# A nanobody against a Bacillaceae glutaredoxin family protein

Our target is a glutaredoxin family protein from Bacillaceae.

Target sequence: MNKKKLVMYSKDQCHLCKKAKEAVQPLLEEFDLIFEEIDIYQDDELIERYSLMIPVVEYEGEMLLYGQVTKDSLRKRLLKQMPID

Starting nanobody, numbered sequentially along the chain: DVQLVESGGGLVQAGGSLRLSCAASGFTFSKYIMYWGRQAPGKGREWVSGIDPGGDNIAYASSVKGRFTISRDNAKNTLYLQMNNLKPEDTALYYCVKLDIYDDSDTGPLERFRYWGQGTQVTVSS

Every structure and binding effect here is computed, and none is measured.

## The CDR3 rim and the patch around target L52

We begin with D106Y in the binder's CDR3, where the aspartate only grazes target K80. The predicted verdict is destabilizing for binding. The variant has no reliable pose, so we cannot inspect it, but a bulky neutral ring may suit this lysine's neighborhood less than a small acid. We keep the starting design as the parent sequence.

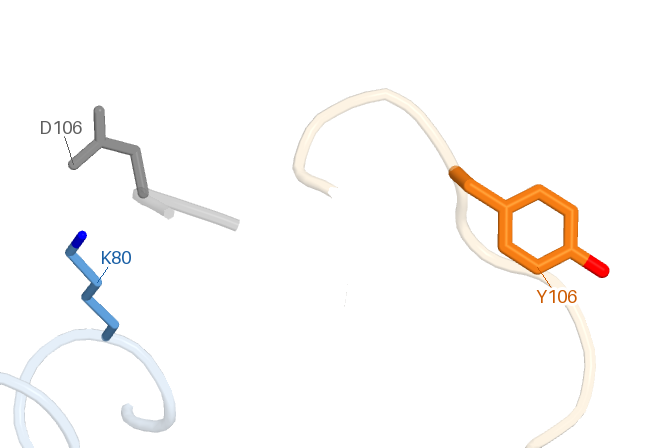
D106Y beside target K80, overlaid on the earlier pose, with the old side chain gray, the new one orange and target residues blue. Only one of the repeated predictions is pictured each time, with dashes for its possible hydrogen bonds; the description keeps to bonds found in a majority of the models.

Next come two CDR2 changes, D52N and I58T, at residues that both brush target L52. The pair is predicted to help binding. The new side chains touch that leucine just as lightly, so the contacts don't explain the gain. Both changes enter the parent sequence.

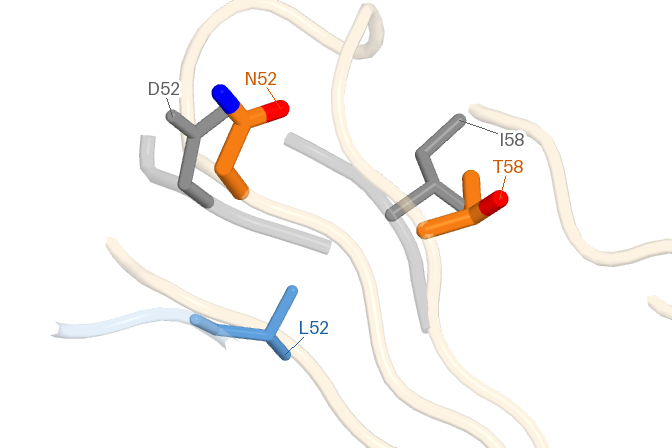
D52N and I58T near target L52.

Now take I33L with A59L. In CDR1, I33 rests against target L52, while A59 in CDR2 skims target I47, S51 and L52. With these changes, the binder is predicted to bind far less tightly. No dependable pose emerges. A reshaped 33 or a larger 59 could crowd the target's leucine, though we cannot say which.

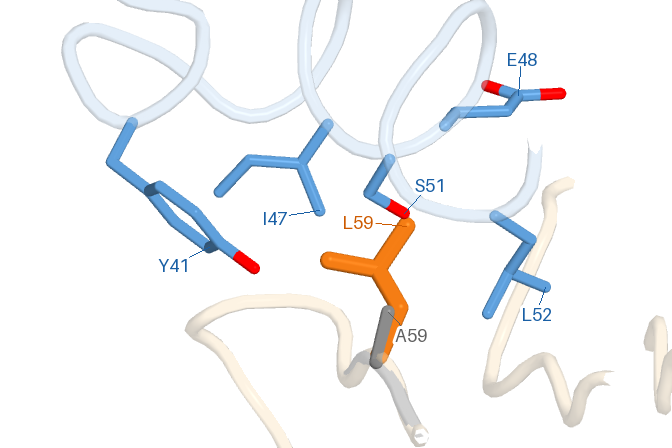
A59L overlaid on the earlier pose, among target I47, S51 and L52.

This step makes I101P and T107K in CDR3, where I101 lies against target M53 and Y66, and T107 against target K80. The computed verdict is strongly destabilizing, and the model cannot place the binder with confidence. Proline may distort the loop and shrink a hydrophobic contact, or the new lysine may repel target K80.

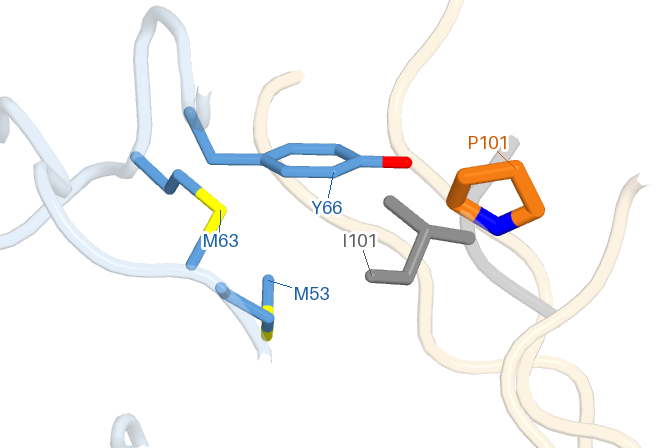
I101P with target M53, M63 and Y66.

We try A59G with D106R. Binder A59 lightly touches target I47, S51 and L52, and in this parent sequence D106 grazes target R77. The changes are predicted to hurt binding badly, and the pose is uncertain. Glycine removes a small nonpolar contact, while arginine brings positive charge toward a basic helix. Either could be responsible.

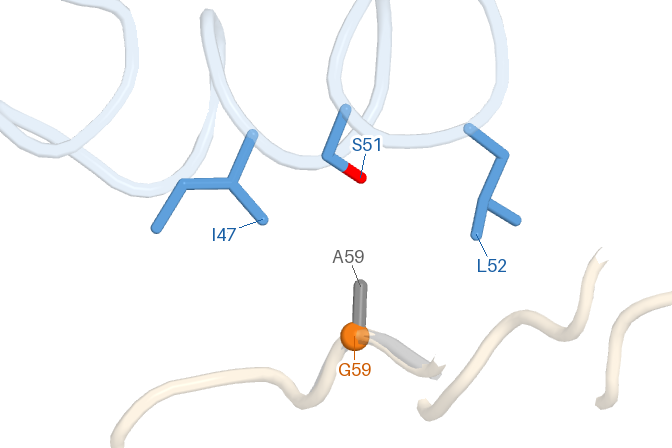
A59G overlaid on the earlier pose, with target I47, S51 and L52.

Consider I33R with T58D. Binder I33 leans on target L52, which binder T58 only just reaches. With this pair, the binder appears in the model to bind much less tightly, and it has no trustworthy pose. Both changes put a charge near a leucine, which plausibly costs hydration with no partner to repay it.

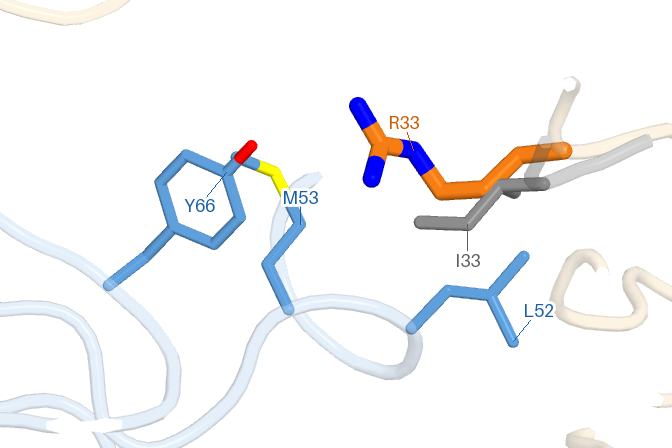
I33R with target L52, M53 and Y66.

Then comes G50R alone, at a CDR2 glycine in faint contact with target L52. The predicted verdict is severely destabilizing. We get no reliable pose, but there is probably little room here for a long, charged side chain. The parent sequence still carries only D52N and I58T.

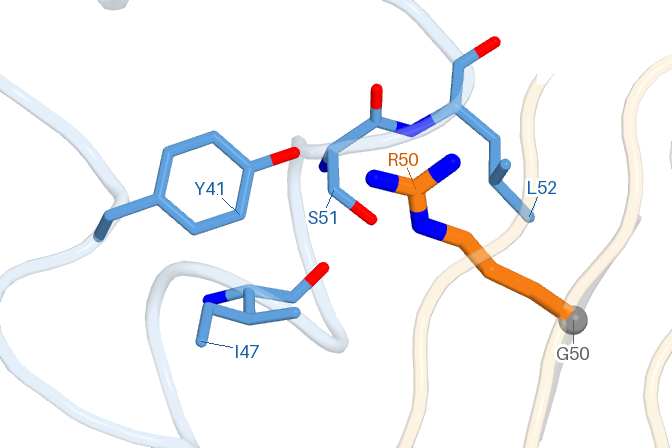
G50R overlaid on the earlier pose, near target Y41, I47, S51 and L52.

## CDR3 along the target's strand and helices

We return to the binder's isoleucine against target M53 and Y66, this time with I101L. The change is predicted to hurt binding, and the pose becomes uncertain. Leucine has the same size and similar hydrophobicity, so the site seems to care about shape, perhaps where the side chain branches.

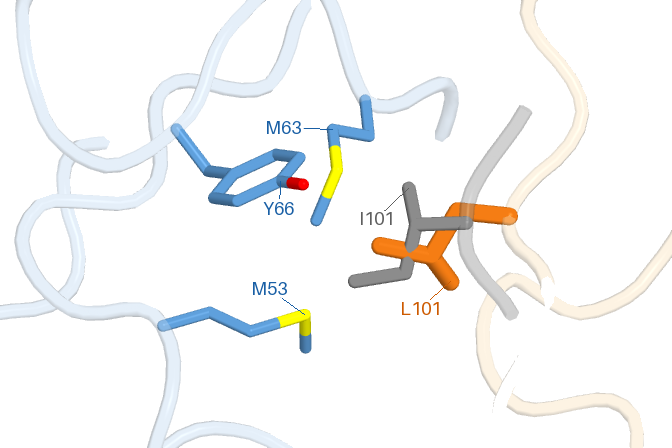
I101L with target M53, M63 and Y66.

Next is D106E, at the aspartate that brushes target R77. With D106E, the binder is expected to bind about as tightly, and we leave the parent sequence alone. The glutamate makes no lasting contact with the target. Set beside the tyrosine and arginine variants, this suggests that an acid suits the basic surroundings without needing a specific partner.

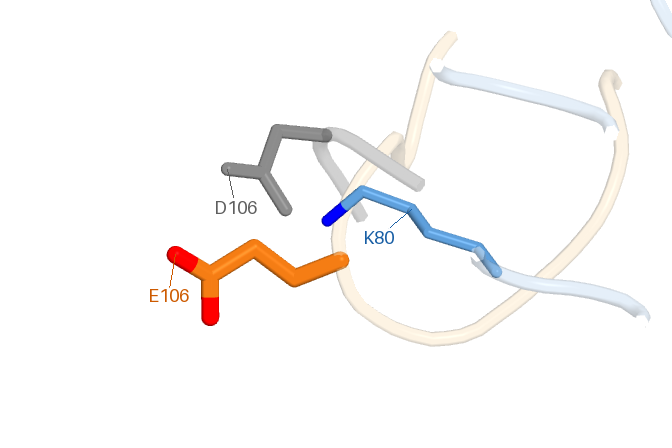
D106E near target K80.

Now look at L110F. The binder's leucine pairs its backbone with that of target M63, in a strand, and its side chain lies against target M63, L64, Y66 and R77. The computed verdict is roughly neutral. Phenylalanine keeps all of this and also reaches target L65, so the surface seems to accept a larger hydrophobic group without rewarding it. We keep leucine.

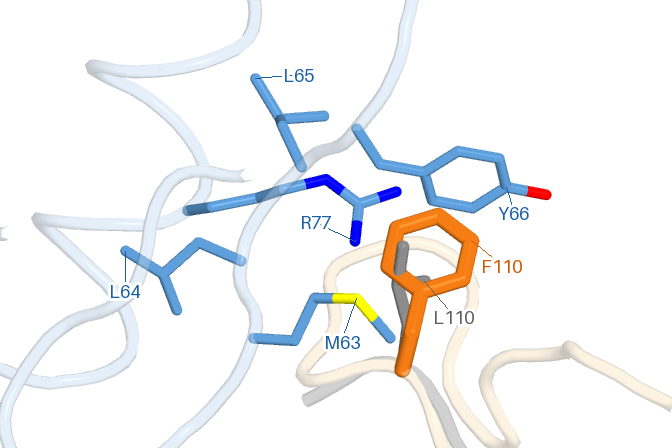
L110F against target M63, L64, L65, Y66 and R77.

One residue earlier, we make P109T, where the proline rests on target E62. The change is predicted to help binding greatly. Threonine still rests on E62, and binder T107 gains a hydrogen bond to target Q81 involving the backbone. Releasing the proline's constraint may let the loop settle better against the helix. P109T joins the parent sequence.

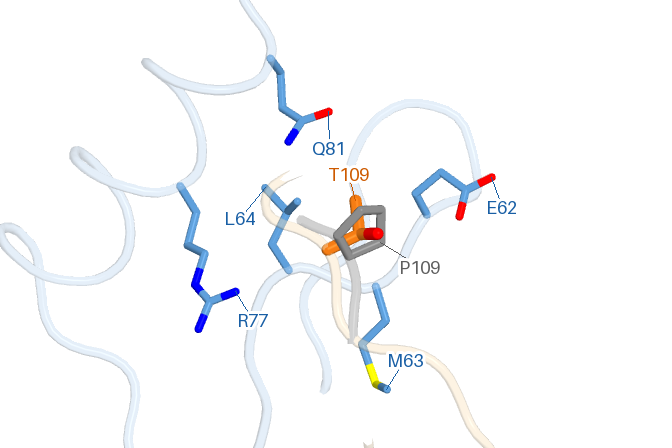
P109T with target E62, M63, L64, R77 and Q81.

Its neighbor is next, with G108L. This glycine forms a backbone hydrogen bond to target R77. With G108L, the binder is predicted to bind far less tightly. That bond disappears, and leucine only skims target L64 and R77. The loop may need glycine's small size or backbone freedom to sit properly.

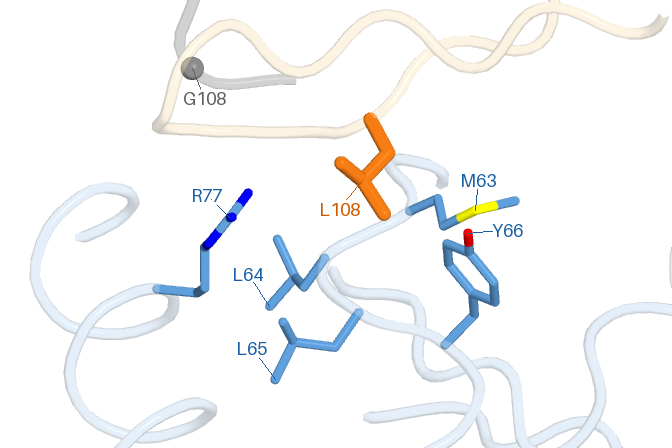
G108L near target L64 and R77, with the old binder overlaid on the new pose.

This step combines N57H with G108L. In CDR2, N57 grazes target S51 and L52, while binder G108 has its bond to target R77. The predicted verdict is strongly destabilizing, with no dependable pose. G108L alone already causes a large predicted loss, so we learn little about the histidine.

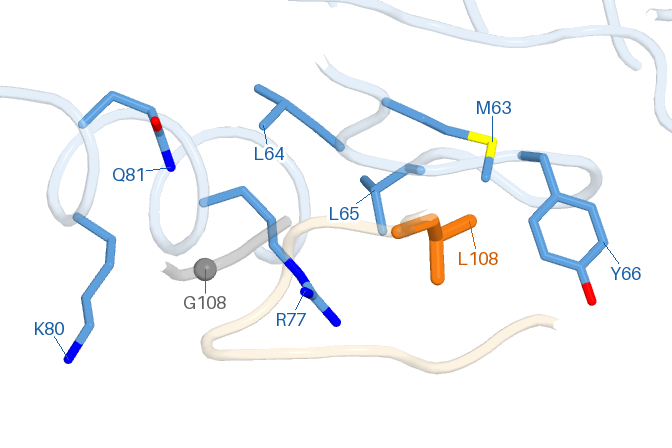
G108L overlaid on the earlier pose, with target L64, R77, K80 and Q81.

Now we pair S105G with G108D. The old residues make backbone hydrogen bonds to target K80 and R77, respectively. These changes are predicted to hurt binding. Binder D108 keeps the R77 bond and leans on K80, but G105 has no stable contact, and binder E111 comes near the like charge of target E62. The lost bond or the repulsion could account for the drop, and we cannot assign it to one change.

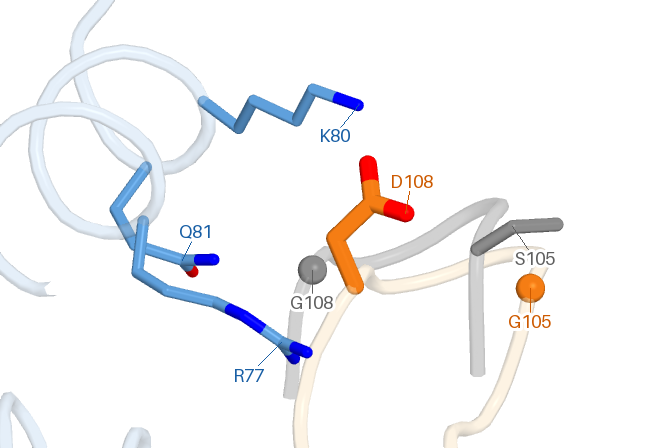
S105G and G108D beside target R77, K80 and Q81.

Further along CDR3 are R112L and F113K. Binder R112 hydrogen-bonds to the backbone of target R49, sits near that residue's positive charge, and lies against target R49, M53 and M63. Binder F113 has no consistent target contact. With both changes, the binder appears in the model to bind about as tightly. L112 keeps the two methionine contacts, and K113 stays off the target. Losing the bond and relieving the repulsion may cancel out. Neither change is carried forward.

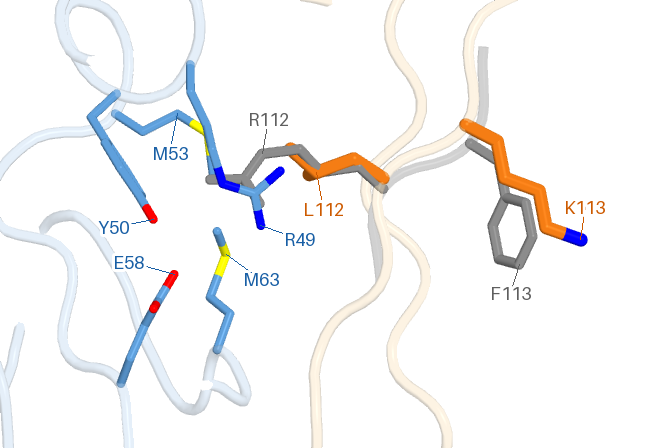
R112L and F113K with target R49, Y50, M53 and M63.

## The CDR2 and CDR3 sides together

Take N57E with R114Y. Binder N57 lightly touches target S51 and L52, and R114 in CDR3 makes no regular contact. The computed verdict is stabilizing. Binder E57 forms a salt bridge with K11 in a target loop, Y114 makes no steady contact, and binder A59 no longer packs against target L52. The salt bridge is an appealing explanation, but neither change is tested alone. Both enter the parent sequence.

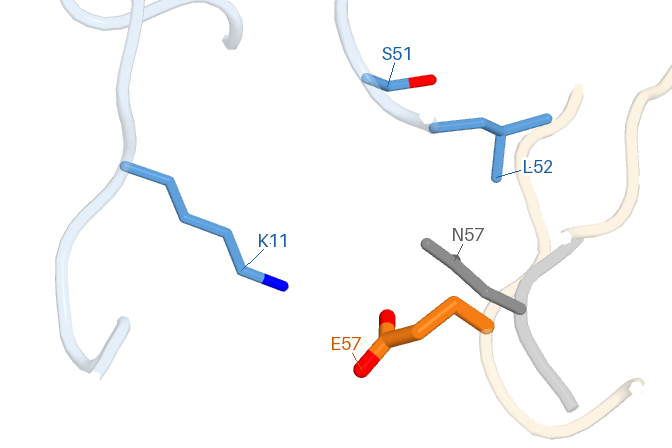
N57E with target K11, S51 and L52.

Here we make G50V and I101V. Binder G50 grazes target L52, and I101 lies against target M53, M63 and Y66. The pair is predicted to hurt binding severely. V50 now presses on L52, while V101 scarcely reaches its three partners. Binder Y35 leaves L52 to lie against target E48 and hydrogen-bond to its backbone, and binder Y114 also bonds to E48. Those new contacts evidently don't compensate. Crowding at 50, a gap at 101, or both may be shifting the binder.

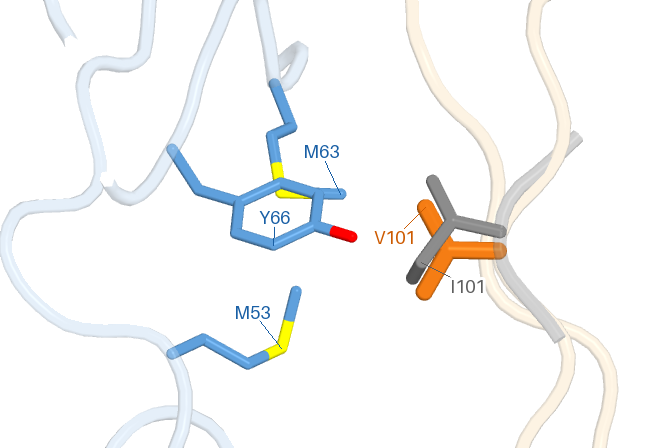
I101V with target M53, M63 and Y66.

## The whole interface

The best design carries D52N, N57E, I58T, P109T and R114Y. It is predicted to bind far better than the starting nanobody, and its interface is modelled with confidence.

Final sequence: DVQLVESGGGLVQAGGSLRLSCAASGFTFSKYIMYWGRQAPGKGREWVSGINPGGDETAYASSVKGRFTISRDNAKNTLYLQMNNLKPEDTALYYCVKLDIYDDSDTGTLERFYYWGQGTQVTVSS

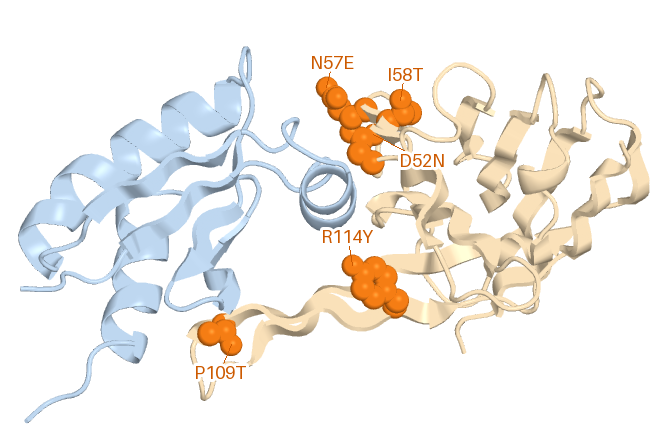
The final complex, with the target pale blue, the binder pale orange and the side chains that differ from the start as orange spheres.

So what does this target want? The predictions favor close-fitting hydrophobic contacts in two places. Binder I33 and Y35 cover target L52, with glycine at 50 and alanine at 59 nearby. Binder I101 meets target M53, M63 and Y66, and even leucine is a poorer fit there. Beside it, position 110 pairs backbones with target M63 and takes leucine or phenylalanine, while 112 touches the two methionines as arginine or leucine.

Around these patches, the predictions favor a polar rim. Binder D103 and E57 form salt bridges with target R77 and K11, and either acid serves at 106. Binder S105, T107 and G108 make backbone hydrogen bonds with target K80, Q81 and R77, and threonine at 109 is much preferred to proline. From the framework, W47 rests on target I47 and E48, and S62 bonds to target D44, though neither is varied here.

The predictions argue against reshaping I101, putting leucine at 108 or tyrosine at 106, and adding bulk at 50. With less certainty, because those changes come in pairs, they also discourage new charges at 33 and 58 and positive charge facing target R77 and K80.